Mutating a nanobody against a bacterial DUF4160 domain-containing protein

Target sequence (possibly one domain of the protein): MGKVESFNLDGLDLFFNSHDHWPPHFHVRKPGQWEIRVFFLLCNQENGLNFQVKWPANAKISSKEKKQILDHVLANRSTLLIEWEAKVCTWEN

Starting nanobody (VHH) sequence: QLQLVESGGGLVQAGGSMRLSCAASRNFDNFEMGWHRQAPGKQRELVAKIIVDYTKYADSVKGRFTISRDNTKNTVYLQMNSLKVEDTAVYYCAANRPPIGVDYWGQGTQVTVSS

In silico complex, binder last:
Amino acid sequence: MGKVESFNLDGLDLFFNSHDHWPPHFHVRKPGQWEIRVFFLLCNQENGLNFQVKWPANAKISSKEKKQILDHVLANRSTLLIEWEAKVCTWEN
Amino acid sequence: QLQLVESGGGLVQAGGSMRLSCAASRNFDNFEMGWHRQAPGKQRELVAKIIVDYTKYADSVKGRFTISRDNTKNTVYLQMNSLKVEDTAVYYCAANRPPIGVDYWGQGTQVTVSS
Repeated sequence: MGKVESFNLDGLDLFFNSHDHWPPHFHVRKPGQWEIRVFFLLCNQENGLNFQVKWPANAKISSKEKKQILDHVLANRSTLLIEWEAKVCTWEN
Repeated sequence: QLQLVESGGGLVQAGGSMRLSCAASRNFDNFEMGWHRQAPGKQRELVAKIIVDYTKYADSVKGRFTISRDNTKNTVYLQMNSLKVEDTAVYYCAANRPPIGVDYWGQGTQVTVSS
């Protein structure tokens, strides 16, 4: 498990799992509240943040939090991909 | 619903080249697209996949095959160079839309590599 170095967001843990599934993504955890997977290659201004809730099923990610994550993803997409390639070993299939 | 139609397969001599095409029935900009193959008596295996412009290849085809996409034509390509007899298989186009995870498959196109 490796910390995201491309950027920080106060109150959120940003990390890569050392073994994870394709396509490229990182995890955002709000301690005690929720965790999401962010598919940063698919994020854009038109469609917003592309993410999947890992837990809980009824996670409440605010519009402000989504906007903050999105803006930093768009600013750091290239460095996030470099980190993915360096830190993540993908499972076959 | 997404429909995928492969074309471009056929007979080719070893050492030759071939390009496969996969036409999608609608826009696939946010889809993971891929090529799989199944040789007789074997399990279907991943050949290559692409998300946006990021690609991944099976070790057996690295340096010989190239996956690419043209979003204006809703088409994914597989350029196959330095073909070997062991590349003989039915090649399938596949699509998946993260994070939903629903898989769509084409009907396949036969590639036969003769020595």

The site on this DUF4160 protein combined a loop carrying W22, P23 and P24 with the helical residues L41, L42, L81, W84 and E85. Target F39, N47, N50, T90 and E92 in loops, and F51 and Q52 in a strand, also lined it. Numbering is sequential along each chain and follows no antibody scheme.

In the starting binder, E32 in CDR1 and K49, I51, Y54 and K56 in CDR2 all lay against target W22. Binder V52 met target L41, while in CDR3, P98 rested on target P23 and L42, and P99 on target F39 and Q52. All structures and binding changes here were computed, and none was checked by measurement.

1. The first design carried Y54W in CDR2, and it underperformed the starting nanobody by a wide margin in silico. The tyrosine had sat among target W22, P24, L41 and L81 and hydrogen-bonded to target E85. With tryptophan, no reliable binding pose emerged. The larger ring may not have fitted, and it lacked the hydroxyl that suits a carboxylate partner. The starting sequence remained the working design.

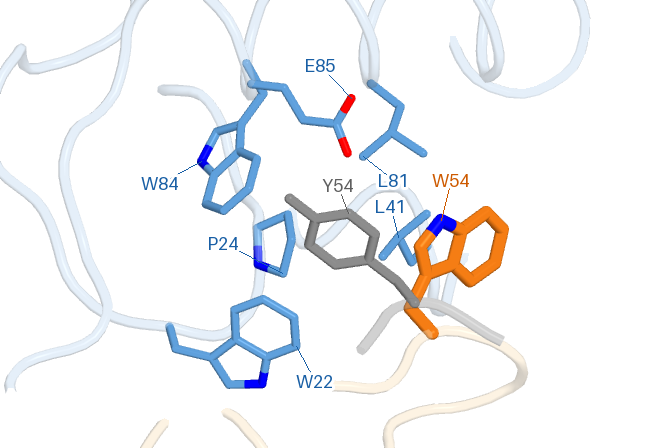
Binder Y54W, with the old side chain in gray, the new one in orange, and target W22, P24, L41, L81, W84 and E85 in blue. These views use one predicted model apiece and draw its polar contacts as dashes; the discussion ignores those that don't recur across predictions.

2. P99S in CDR3 was expected to enhance affinity greatly. Proline had packed against target F39 and Q52, with a backbone hydrogen bond to the latter, whereas serine only grazed target F39, N50, F51 and Q52. Thinner contacts did not explain the gain, although releasing proline's backbone constraint may have let the loop settle better. This became the working design.

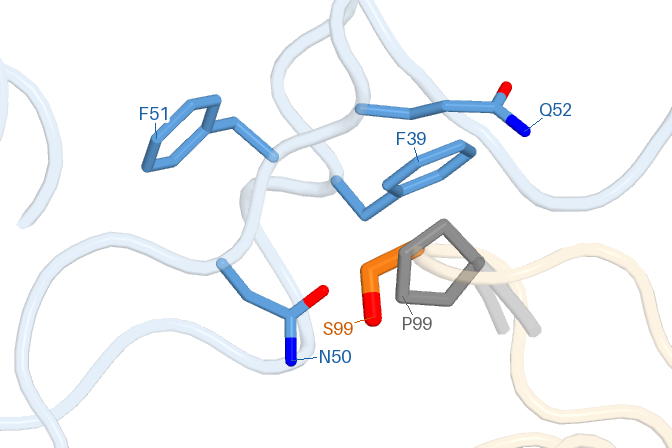
Binder P99S beside target F39, N50, F51 and Q52.

3. D29N, V52I, Y54W and S99G were combined, and the predicted effect was strongly negative. Binder D29 and S99 had made only light contacts, V52 had leaned on target L41, and Y54 had held its hydrogen bond to target E85. The mutant could not be placed with confidence. Y54W was the likely culprit, having already done similar damage alone, but the other mutations could not be judged separately. None was kept.

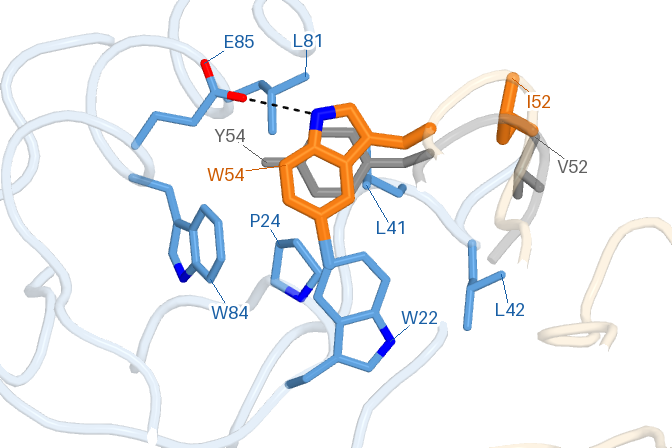
Binder Y54W and V52I with target W22, P24, L41, L42 and E85.

4. Pairing N30Q in CDR1 with S99T in CDR3 left predicted affinity about unchanged. Binder N30 had only brushed the target, while glutamine hydrogen-bonded to target N50 and the L42 backbone and lay against N47. The threonine packed against target N50 and F51. The added contacts brought no net benefit, perhaps because exposed polar groups must give up water to bond with each other. The working design stayed as it was.

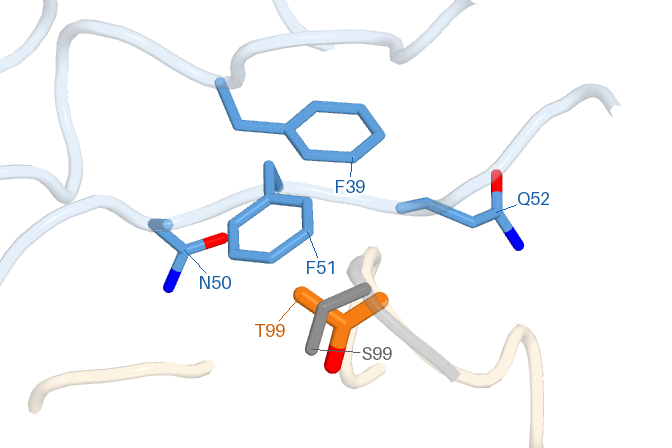
Binder S99T next to target F39, N50, F51 and Q52.

5. A design with N30L and N96Y outperformed the working design in silico. Leucine turned a glancing contact with target N47 into packing. In CDR3, where N96 had no steady partner, tyrosine reached target P23, and aromatic faces generally pair well with proline rings. Binder V52 meanwhile lost its packing against target L41. Either mutation could have supplied the gain, and both were carried forward.

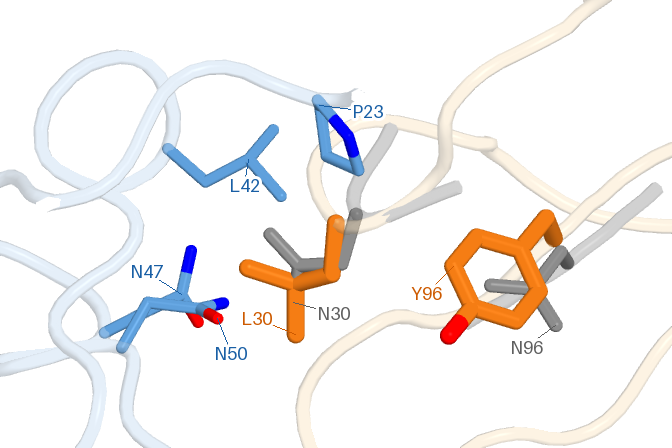
Binder N30L and N96Y with target P23, L42, N47 and N50.

6. K56R in CDR2 and I100R in CDR3 together were expected to reduce affinity. R56 kept the lysine's contact with target W22 and added a hydrogen bond to target T90 and a salt bridge to target E92. Binder position 100 skimmed target Q52 before and after, and V52 regained its packing on target L41. These favorable-looking contacts did not account for the loss, and the pair was dropped.

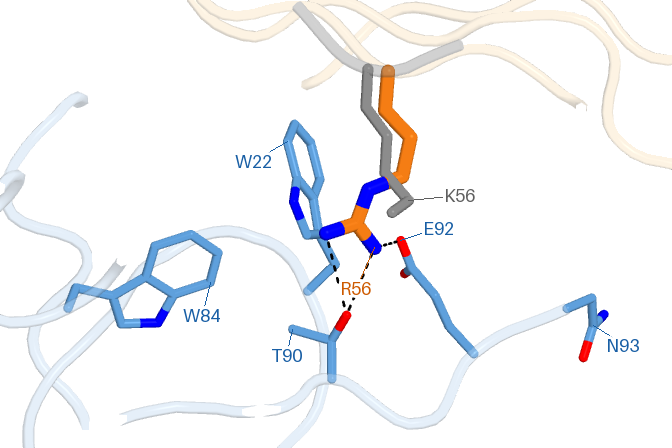
Binder K56R among target W22, W84, T90, E92 and N93.

7. For F28I in CDR1 with I51T in CDR2, the predicted effect was large and negative. Binder F28 had no steady target contact, but I51 had nestled against target W22, P23, L41 and L42. The mutant gave no dependable pose. Putting a hydroxyl into that nonpolar patch was a plausible cause, though this design did not separate the two mutations. It was set aside.

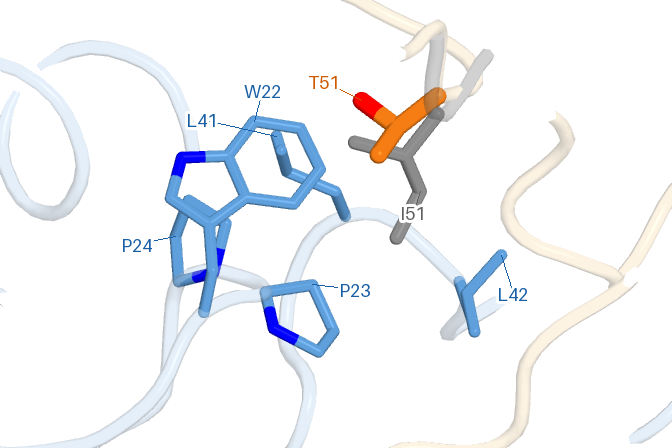
Binder I51T, laid onto the earlier design's pose, with target W22, P23, P24, L41 and L42.

8. K56R on its own underperformed in silico. Arginine again retained the packing on target W22 and bonded to target T90 and E92, while binder D29 now came close to the like-charged target E46. That repulsion, or the cost of immobilizing a long side chain, may have offset the new bonds. In this background a modelled salt bridge was no guarantee of improvement, and lysine stayed.

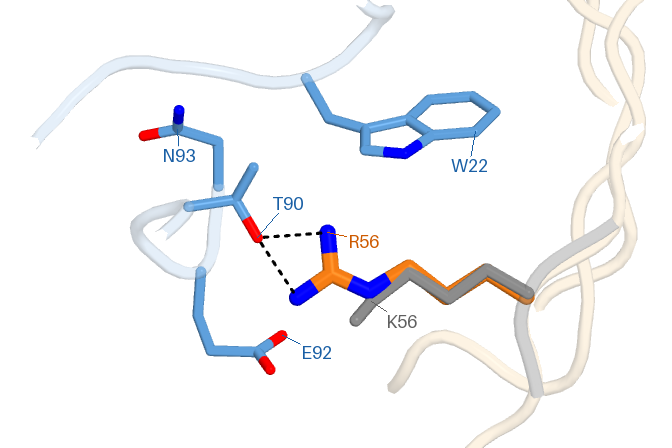
Binder K56R with target W22, T90, E92 and N93.

9. F31Y in CDR1 was expected to reduce affinity sharply. The phenylalanine had made only slight contact with target L42, yet adding a hydroxyl left the complex without a trustworthy pose. Direct contacts offered little explanation. The ring may have supported the binder's own loop in a spot with no room for a polar group, and F31 was retained.

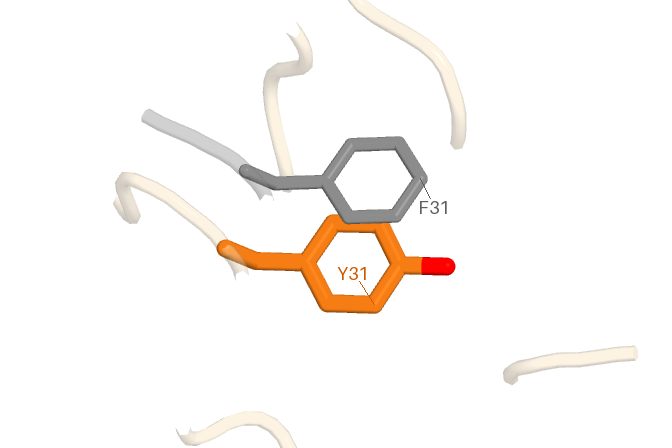
Binder F31Y, with no target residue near enough to be drawn.

10. The predicted effect of K49R in CDR2 was negative. Both side chains lay against target W22 and both carry a positive charge, so the contacts did not distinguish them. Possibly the slimmer lysine fitted better beside an indole ring already surrounded by binder residues. The working design kept K49.

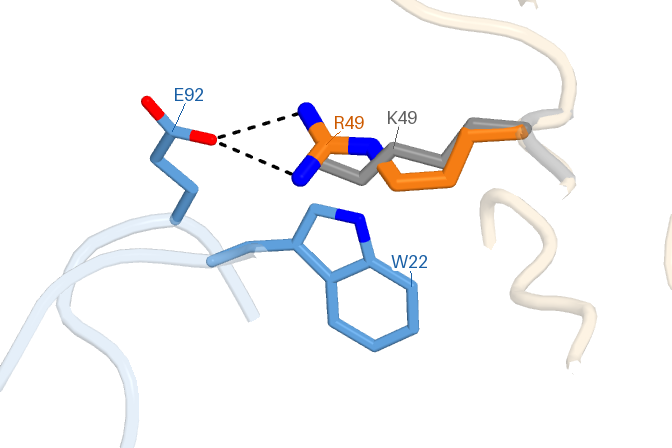
Binder K49R beside target W22 and E92.

11. F28I, D29E, I51V and K56R went in together, and the design outperformed the working design in silico. Binder position 28 still had no steady contact, and E29 lightly touched target N44 and N47 as well as L42. V51 held on to target W22, P23 and L42 but gave up L41. R56 packed on target W22 without its earlier polar bonds. No single mutation could be credited, and K56R had been unfavorable alone. Since valine is nearly the shape of threonine, the result did support the idea that polarity at binder position 51 had hurt design 7. All four mutations were carried forward.

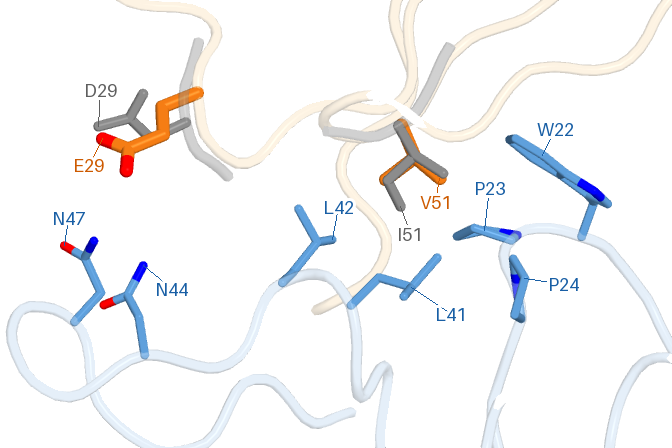
Binder I51V and D29E with target W22, P23, L41, L42, N44 and N47.

12. E29D with E32F, both in CDR1, underperformed badly in silico. The shorter D29 retained only a faint contact with target L42. F32 kept the glutamate's contact with target W22 and added P23, while binder V51 shifted off target P23 and onto L41. The new ring may have displaced a well-seated neighbor, although the reversion at position 29 could also have contributed. Neither was adopted.

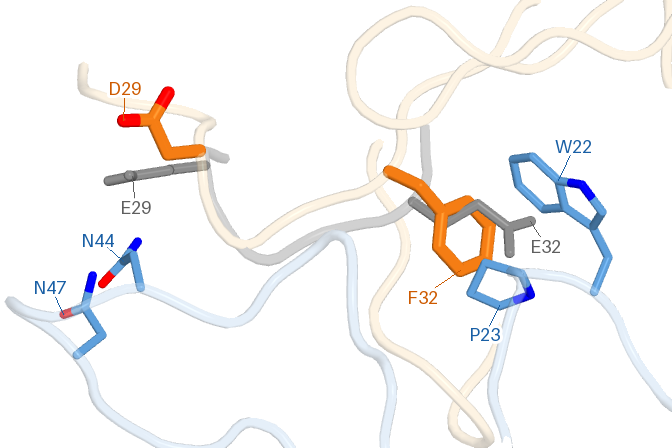
Binder E32F and E29D with target W22, P23, N44 and N47.

13. P98W in CDR3 had a strongly negative predicted effect. Proline had fitted against target P23, F39 and L42. Of these, tryptophan kept only F39, though it added a backbone hydrogen bond to target Q52. Over in CDR2, binder Y54 lost its packing on target W22, P24 and W84, suggesting that the bulky ring had levered the nanobody out of position. P98 stayed.

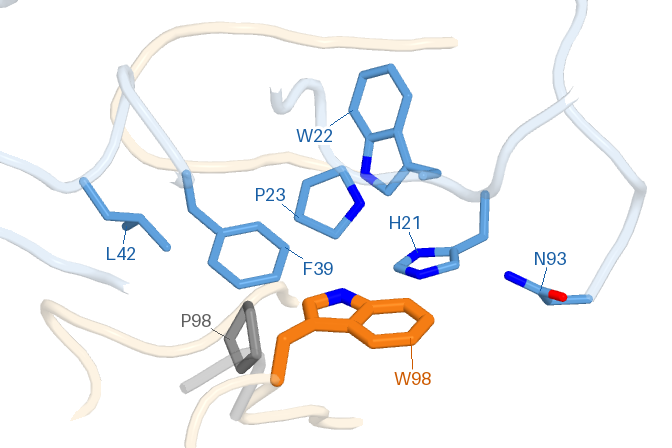
Binder P98W among target H21, W22, P23, F39, L42 and N93.

14. V52K plus S99T was expected to reduce affinity. V52 had by then only grazed target L41 and L42. Lysine packed on target L41 but brought its positive charge near target R77. T99 again met target N50 and F51, binder E29 gained a hydrogen bond to target N44, and binder V51 regained target L41. Because S99T had been part of a neutral pair earlier, the lysine was the likelier liability. Both mutations were discarded.

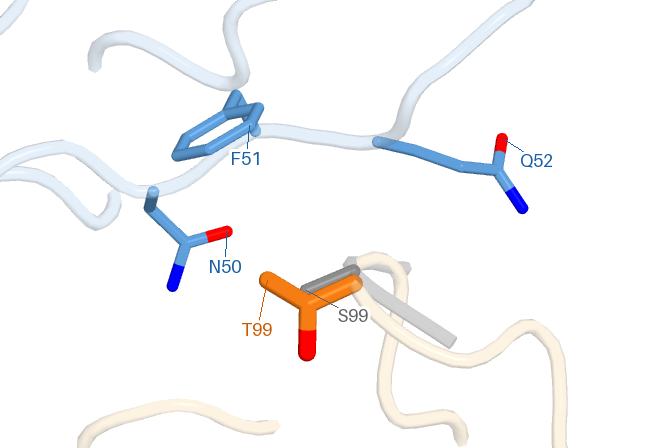
Binder S99T beside target N50, F51 and Q52.

15. The combination of I50M, Y54L, R56I and I100P fell far short of the working design in silico. Binder I50 and I100 had been marginal contacts, whereas R56 had lain on target W22 and Y54 had spanned target W22, P24, L41, L81 and W84. No convincing pose was found. Leucine could not supply the tyrosine's ring or its hydrogen bond to target E85, a reasonable suspect among mutations that were not tested separately. None was retained.

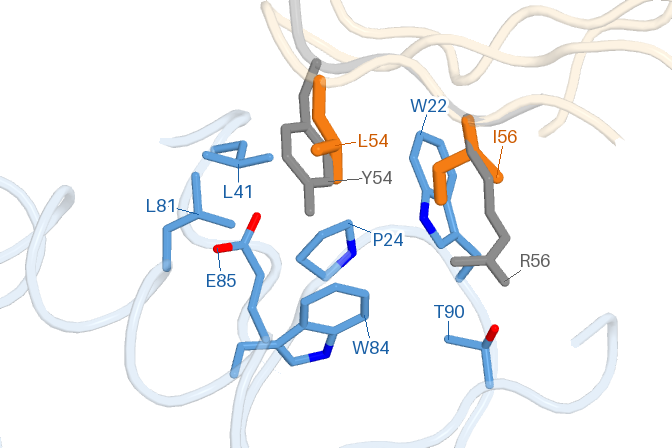
Binder Y54L and R56I, laid onto the earlier design's pose, with target W22, P24, L41, L81, W84, E85 and T90.

16. E32Y, V51F, T55W and R56Y were together expected to reduce affinity severely. Binder E32, V51 and R56 had all touched target W22, while T55 had no steady partner. The mutant's placement was uncertain, so its contacts could not be read. So much added aromatic bulk probably overcrowded the space around that tryptophan, and the working design was left unchanged.

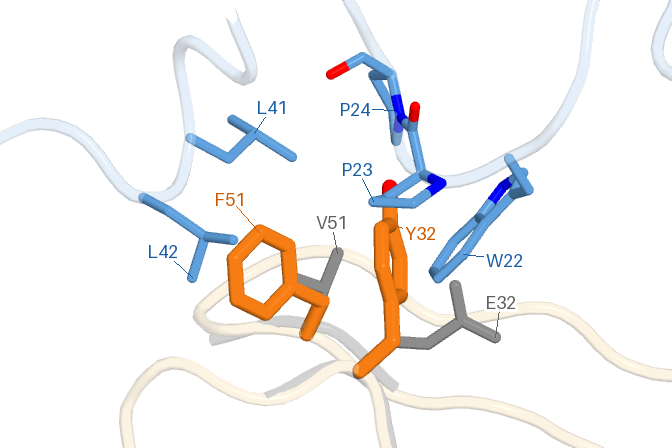
Binder V51F and E32Y, laid onto the earlier design's pose, with target W22, P23, P24, L41 and L42.

17. With V52M alone in CDR2, the predicted effect was negative. Methionine packed against target L41 and L42, which valine had scarcely reached, so the contacts did not explain the decline. As with lysine at this position, fixing a long, flexible side chain in place may have cost more than its packing returned. Valine was kept.

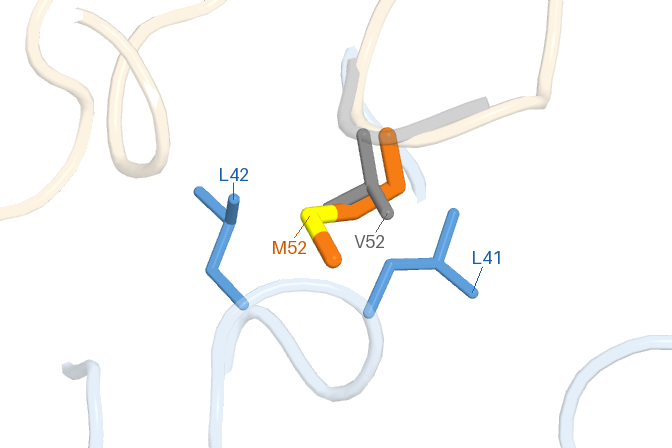
Binder V52M next to target L41 and L42.

18. A design carrying E32L and P98K underperformed heavily in silico. E32 had rested on target W22 and P98 on target P23, F39 and L42, and the mutant had no well-defined pose. Replacing a compact, rigid proline with a flexible, charged residue probably suited that nonpolar patch poorly, but losing the glutamate may also have mattered. Neither mutation went forward.

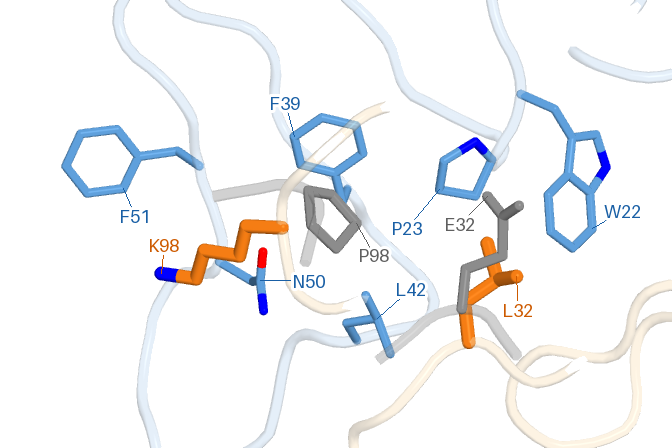
Binder P98K and E32L with target W22, P23, F39, L42, N50 and F51.

19. V102E in CDR3 was essentially neutral in silico. Neither valine nor glutamate made a lasting contact with the target, which probably explained why a new charge was tolerated there. With no predicted benefit, the mutation was not kept.

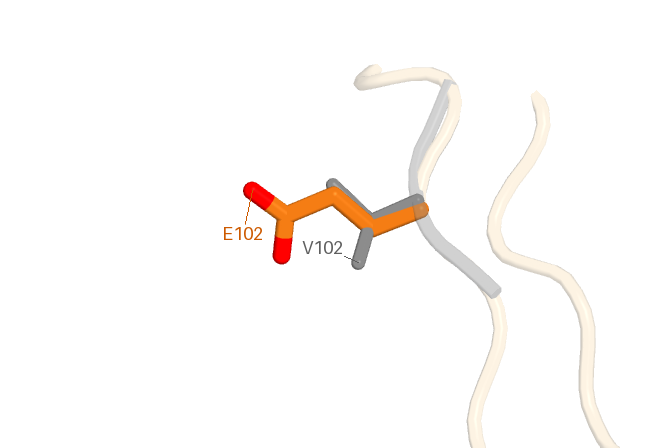
Binder V102E, with no target residue close enough to be shown.

The best overall was design 11, with this sequence: QLQLVESGGGLVQAGGSMRLSCAASRNIELFEMGWHRQAPGKQRELVAKIVVDYTRYADSVKGRFTISRDNTKNTVYLQMNSLKVEDTAVYYCAAYRPSIGVDYWGQGTQVTVSS

It carried F28I, D29E, N30L, I51V, K56R, N96Y and P99S, and far outperformed the starting nanobody in silico. Its interface was modelled with confidence and included a salt bridge from binder K49 to target E92.

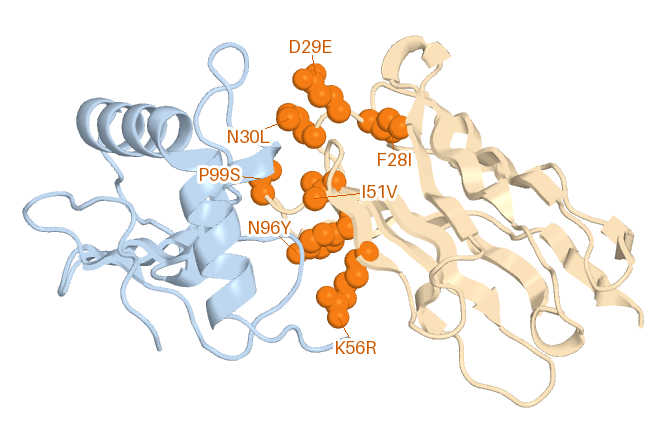
The whole final complex, with the target in pale blue, the binder in pale orange and side chains that differ from the start as orange spheres.

The predictions favored a close fit around target W22 and P23 and the neighboring nonpolar surface. On the binder, that meant tyrosine at 54 for packing and a hydrogen bond to target E85, valine or isoleucine at 51, and a compact proline at 98. Binder E32, K49 and either lysine or arginine at 56 surrounded target W22. Binder L30 against target N47 and Y96 against target P23 were favored as a pair, and serine in place of proline at 99 gave the only predicted gain traced to one mutation.

The predictions disfavored tryptophan at binder positions 54 and 98, longer side chains like methionine at 52, arginine at 49 and tyrosine at 31. Less directly, the combined mutations argued against a polar residue at 51 and against piling aromatic bulk around target W22. Extra hydrogen bonds or salt bridges at the edge of the site did not by themselves improve predicted affinity.